Biochemist: The target is a HEPN domain-containing protein: MRKLNSFEDCISKGLLRKIPPSKEKAENSIKFAMEWLDEAGKSLTAGAFNSSVLCSYLSMFHSARAILFYDGFREKSHYCVARYLEENYVKKGLLEAKWVDLLDHYRDLRHTSQYSVESFATKEEAENALETAKKFLERMKKLLDEKERK

The starting design is a 93-residue minibinder: DRLQRLIAAMDALLTALEARDDLTDEQRDVVAYLRGKYERHVKRLRIFREDGDDPDLFESGKVAFAKRYVRWRLFLRQYLPEQFDEYEREHGQ

Backbone model:
Amino acid sequence: MRKLNSFEDCISKGLLRKIPPSKEKAENSIKFAMEWLDEAGKSLTAGAFNSSVLCSYLSMFHSARAILFYDGFREKSHYCVARYLEENYVKKGLLEAKWVDLLDHYRDLRHTSQYSVESFATKEEAENALETAKKFLERMKKLLDEKERK
Amino acid sequence: DRLQRLIAAMDALLTALEARDDLTDEQRDVVAYLRGKYERHVKRLRIFREDGDDPDLFESGKVAFAKRYVRWRLFLRQYLPEQFDEYEREHGQ
């Protein structure tokens, strides 16, 4: 019996499901990603570094989610968005692996733990998250543009 | 280089604490939590280094990691004070 990979596991558990493909939902998701990016910048300027990291991550999440909507998928778990891109883009040579690795990293970094003093983001981490989110958004937009030209 | 020394030092400290037989269950959970956190931060730095397209991102990431290193040591001393102090006496900082 073949063991399910992470993407297949997401599907089998109902944490990732097919929906009708939608360019409109993909475009709206990019719009949300841009709004979260703006919030991340405002939070950074205000010195609210944890909030800035969270908003940067949400920008990346919605940027990635646009690809799912375009292809006709919807997630119930943020983890499964990364697994979708890994299986259907990275493994097929259509997306560089670092983008999934960064998405995984910031998904984890945004959590405030019960060990609160250790969990606070540094200013530099918030700056790095924001810059990464900007580049991630541009990469997902490029991926969408490539798909439309085919 | 300094980043590699901090990485090696934190790994050695965590490894020594993980090997102890005198930790409470809560203390073992604390060490495991920090091991996971440490490894994710190391992975991020390697991504920034290998990317090469944005050297400012890597330099800023090194500053962030150094700040995390100090916080992680303070955190371990808070939750495992006797074990941390013993390690420091034997290995010197």

Where do they meet?

Structural biologist: The binder's second and third helices face two helical stretches of the target and the loop between them. The site is largely acidic, with target Leu102, Tyr115 and Phe120 among its hydrophobic residues. All structures and substitution effects here are inferred from computational predictions, not measured.

Biochemist: The first step is R44V, in helix 2, where binder Arg44 rests against target His105. Is it expected to increase affinity?

Structural biologist: Yes, a large increase is expected, and this becomes the current lead. Valine touches both Leu102 and His105 of the target, and binder Phe48 now reaches that leucine too. A compact hydrophobic group probably suits this patch better than a long, charged one.

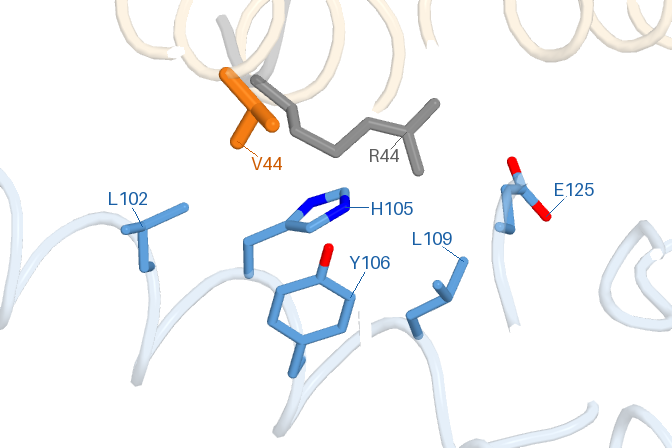
R44V beside target Leu102 and His105, with the old side chain gray, the new one orange and target residues blue. Dashes in these pictures mark polar contacts in a single prediction; the discussion ignores those that don't recur across predictions.

Biochemist: Binder Asp54, in a loop, pairs with target Lys135 but sits near the like-charged Glu131. How does D54N affect the favourability of binding?

Structural biologist: It is predicted to be unaffected, so aspartate stays. Asparagine hydrogen-bonds to target Glu131 but gives up the salt bridge. Losing a repulsion and an attraction may cancel out.

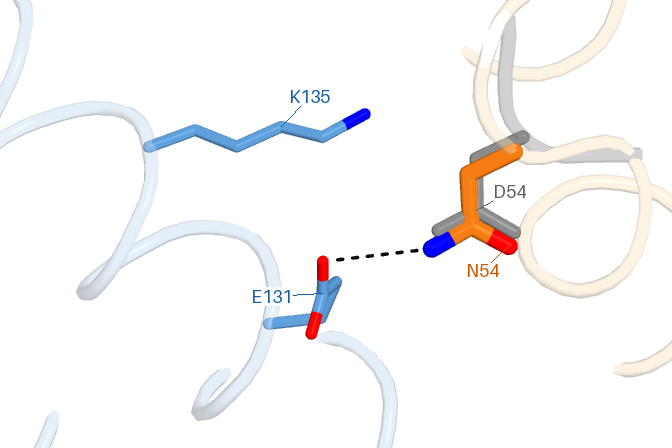
D54N with target Glu131 and Lys135.

Biochemist: In helix 3, binder Leu57 lies against target Asn128 and Glu131. Does L57Q enhance binding?

Structural biologist: No, predicted binding is essentially unaltered, and leucine remains. Glutamine keeps those contacts and adds hydrogen bonds to target Thr132, Lys135 and the Asn128 backbone. These may only repay the cost of taking polar groups out of water.

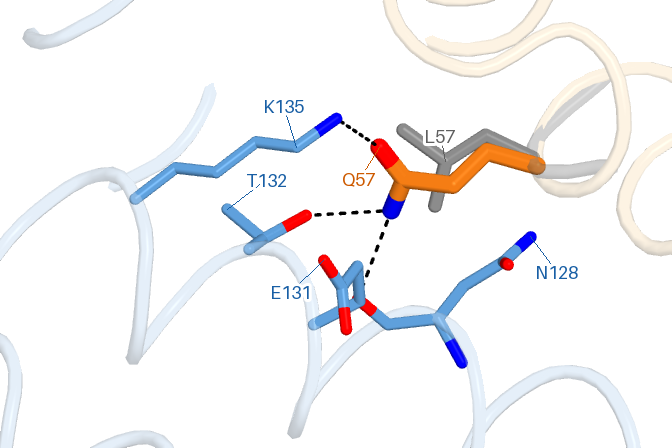
L57Q with target Asn128, Glu131, Thr132 and Lys135.

Biochemist: Binder Glu82, in helix 4, has no lasting contact with the target. Should E82D raise affinity?

Structural biologist: No change is expected, and it is not kept. The shorter acid also stays clear of the target, although elsewhere binder Trp72 gains a hydrogen bond to target Glu118.

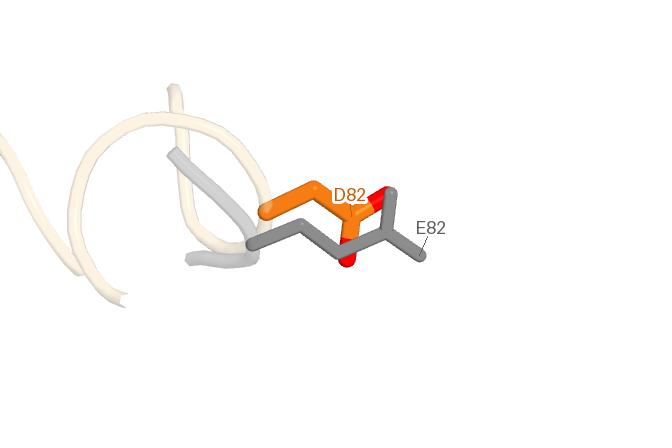
E82D, with no target residue near enough to draw.

Biochemist: Next come R40S and F75V together. Binder Arg40, in helix 2, touches target Asp104 and His105, while binder Phe75, in helix 3, meets target Tyr115. What happens to the favourability of binding?

Structural biologist: It goes up in the prediction, and both join the current lead. Binder Ser40 hydrogen-bonds to target His105, and the valine still meets target Tyr115. Target Glu118 gains a salt bridge with binder Arg68, plus packing and a hydrogen bond with binder Trp72. Smaller side chains may let the helices settle more snugly, but neither substitution can be credited alone.

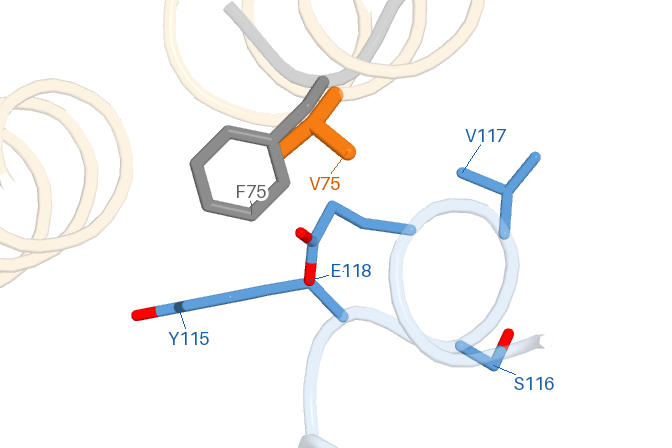
F75V with target Tyr115, Val117 and Glu118.

Biochemist: Binder Asp51, in the loop, forms a salt bridge with target Lys135. Is binding enhanced by D51R?

Structural biologist: No, it is predicted to be diminished, so aspartate is retained. Arginine finds no stable partner. Reversing the charge removes the bridge and may also repel the lysine.

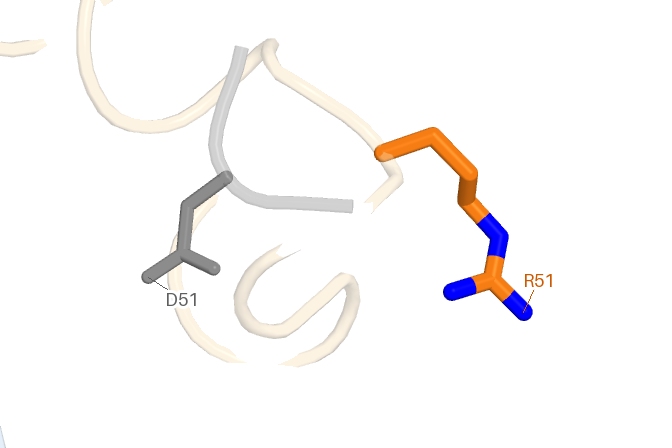
D51R, with the old binder overlaid on the new pose and no target residue near enough to draw.

Biochemist: Binder Arg71, in helix 3, hydrogen-bonds to the backbone of target Phe120. Is R71V expected to increase affinity?

Structural biologist: No, a decrease is expected, and it is set aside. Valine touches target Val117 and Glu118 but cannot supply that bond, and binder Trp72 loses its hold on target Glu118. The new packing apparently fails to compensate.

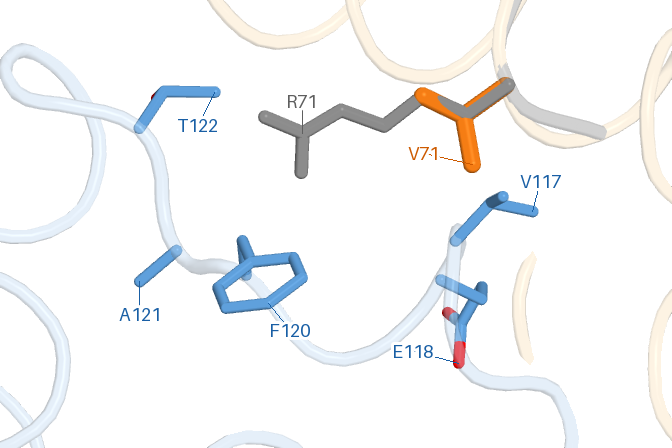
R71V with target Val117, Glu118 and Phe120.

Biochemist: R71L replaces the same arginine, together with L74A, where binder Leu74 only grazes target Val117. How does the favourability of binding respond?

Structural biologist: The computed favourability goes down, so neither is kept. Binder Leu71 contacts target Val117, the alanine makes no steady contact, and binder Tyr33 stops packing against target Glu118. The effects cannot be separated, but both replacements of binder Arg71 lose the backbone hydrogen bond, which suggests that it matters.

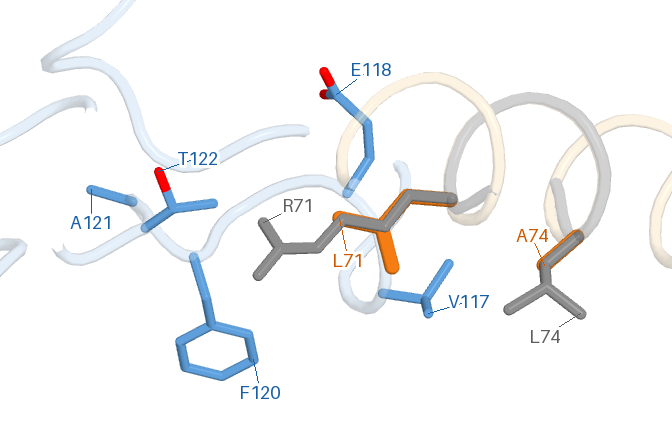
R71L and L74A with target Val117, Glu118 and Phe120.

Biochemist: D54N comes up again, now on the current lead, with binder Asp54 still near target Glu131 and bridged to target Lys135. Is binding enhanced here?

Structural biologist: No, modelled binding is essentially unaltered, and aspartate stays. Asparagine again trades both charge interactions for a hydrogen bond to target Glu131, seemingly an even exchange.

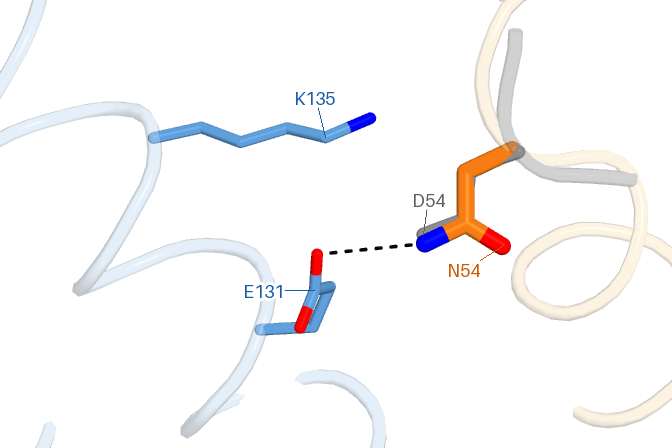
D54N with target Glu131 and Lys135.

Biochemist: Now V44E with R68H. Binder Val44 sits against target Leu102 and His105. Binder Arg68, in helix 3, forms salt bridges with target Glu118 and Glu125 and hydrogen bonds to the target backbone at Glu118 and Phe120. Should affinity rise?

Structural biologist: No, a large decrease is expected, and the pair is dropped. The binder's placement is too uncertain to describe new contacts. Glutamate plausibly puts a charge against a hydrophobic patch, while histidine, shorter and mostly neutral, is unlikely to maintain the arginine's network. Either or both could be responsible.

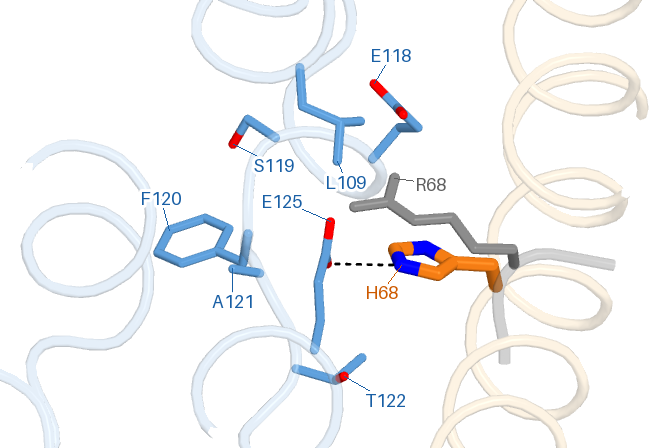
R68H with target Glu118, Phe120 and Glu125.

Biochemist: Binder Ser60, in helix 3, touches target Glu124. How does S60R affect the thermodynamic favourability of binding?

Structural biologist: It is predicted to go up, and S60R enters the current lead. Arginine lies along target Glu124 and Glu127, forms a salt bridge with the latter and hydrogen-bonds to target Asn128. Its reach and positive charge probably suit this acidic surface, even though binder Leu57 loses contact with target Glu131.

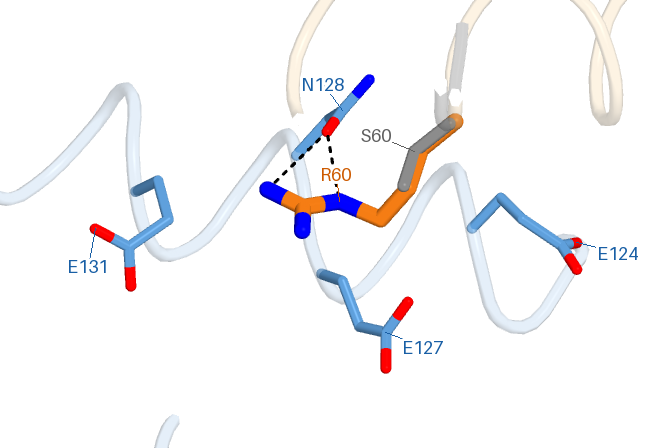
S60R with target Glu124, Glu127 and Asn128.

Biochemist: Binder Asp85, in helix 4, has no regular partner on the target. Does D85R enhance binding?

Structural biologist: No, predicted binding is about the same, and it is not carried forward. Arginine finds no partner either, so added positive charge seems to need the proper location. Elsewhere, binder Asp51 switches from target Lys135 to Lys98, and binder Lys37 stops packing against target Asp108.

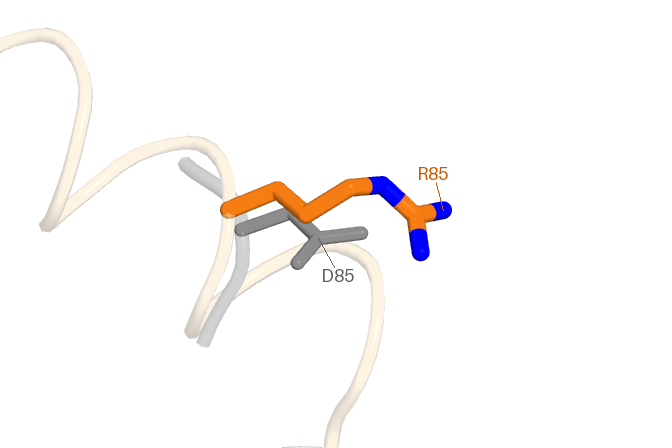
D85R, with no target residue near enough to draw.

Biochemist: V30K and L74W come together. Binder Val30, in helix 2, rests on target Tyr115, and binder Leu74 brushes target Val117. Is higher affinity expected?

Structural biologist: No change is expected, so the current lead stands. Tryptophan packs against target Glu118, while lysine makes no lasting contact. Binder Tyr33 loses its contact with target Tyr115 and its hydrogen bonds to target Ser113 and Glu118. The new packing might offset these losses, but the contacts do not clearly explain the result.

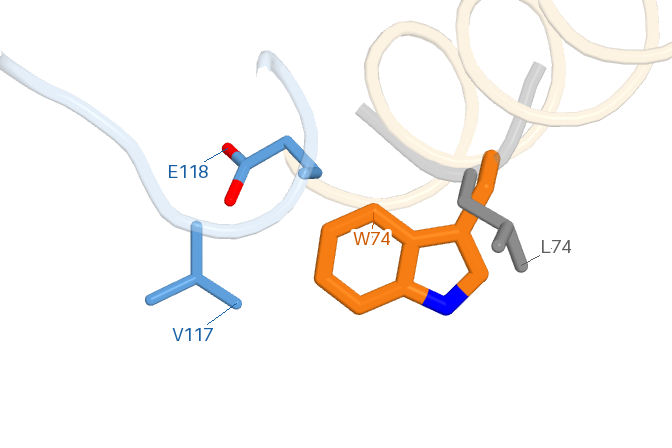
L74W with target Val117 and Glu118.

Biochemist: Binder Arg77, in helix 3, does not steadily engage the target. What does R77Q do to the favourability of binding?

Structural biologist: It is unaffected in the prediction, and arginine stays. Glutamine does not engage the target either, which is the likely reason.

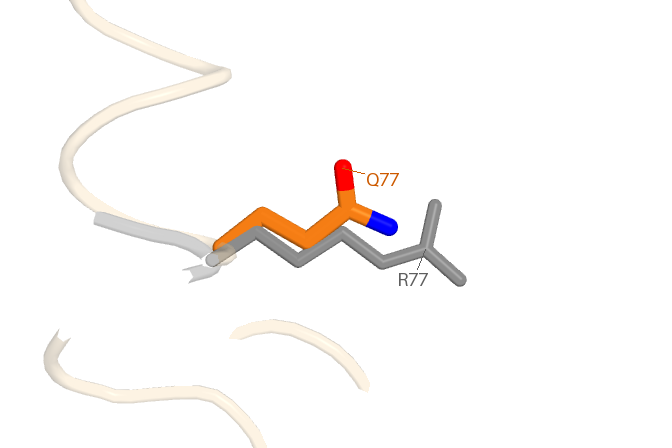
R77Q, with no target residue near enough to draw.

Biochemist: Binder Lys43, in helix 2, lies against target Asp101 and forms a salt bridge with it. Is binding enhanced by K43R?

Structural biologist: No, computed binding is essentially unaltered, so lysine remains. Arginine still touches target Asp101, without the salt bridge. Keeping a positive charge nearby may be enough.

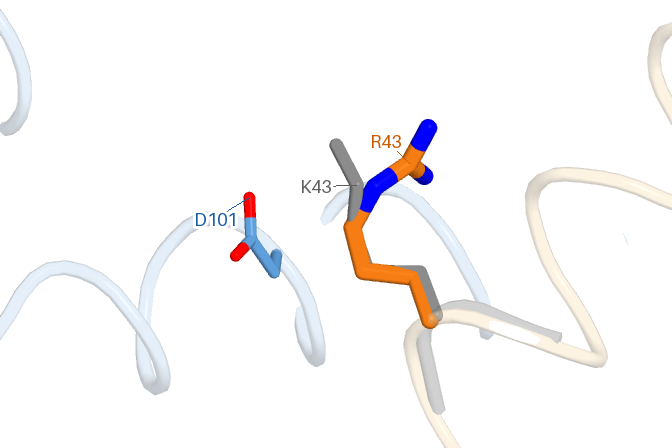
K43R with target Asp101.

Biochemist: Which design ranks best overall?

Structural biologist: The one carrying R40S, R44V, S60R and F75V, which is predicted to bind far better than the start: DRLQRLIAAMDALLTALEARDDLTDEQRDVVAYLRGKYESHVKVLRIFREDGDDPDLFERGKVAFAKRYVRWRLVLRQYLPEQFDEYEREHGQ

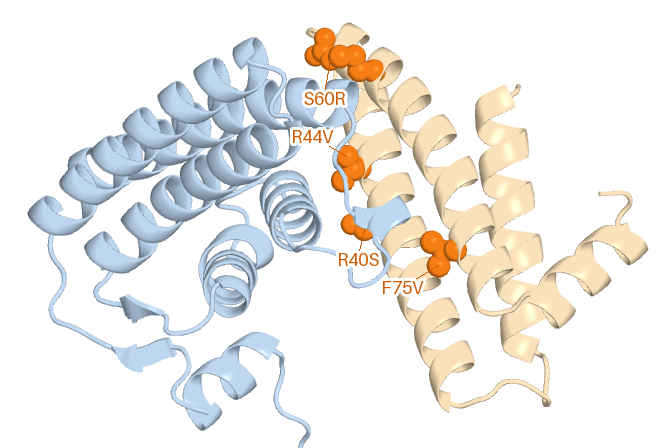
The final complex, with the target pale blue, the binder pale orange and side chains that differ from the start as orange spheres.

Biochemist: So what does this target want from a binder?

Structural biologist: The predictions favour a compact hydrophobic residue at binder position 44, with binder Ile47 and Phe48 alongside it around target Leu102. They also favour arginines along helix 3: position 60 for target Glu127 and Asn128, position 71 for the target's loop backbone, and probably position 68 for target Glu118 and Glu125.

Serine at binder position 40 and valine at 75 are favoured as a pair. Binder Val30, Tyr33, Val75 and Tyr79 surround target Tyr115, binder Trp72 holds target Glu118, and an acid at binder position 51 suits the target's nearby lysines.

The predictions argue against reversing that acid's charge, replacing binder Arg71 with an aliphatic residue, or combining an acid at 44 with histidine at 68. Extra hydrogen bonds from binder positions 54 and 57, like substitutions away from the interface, bring no predicted gain.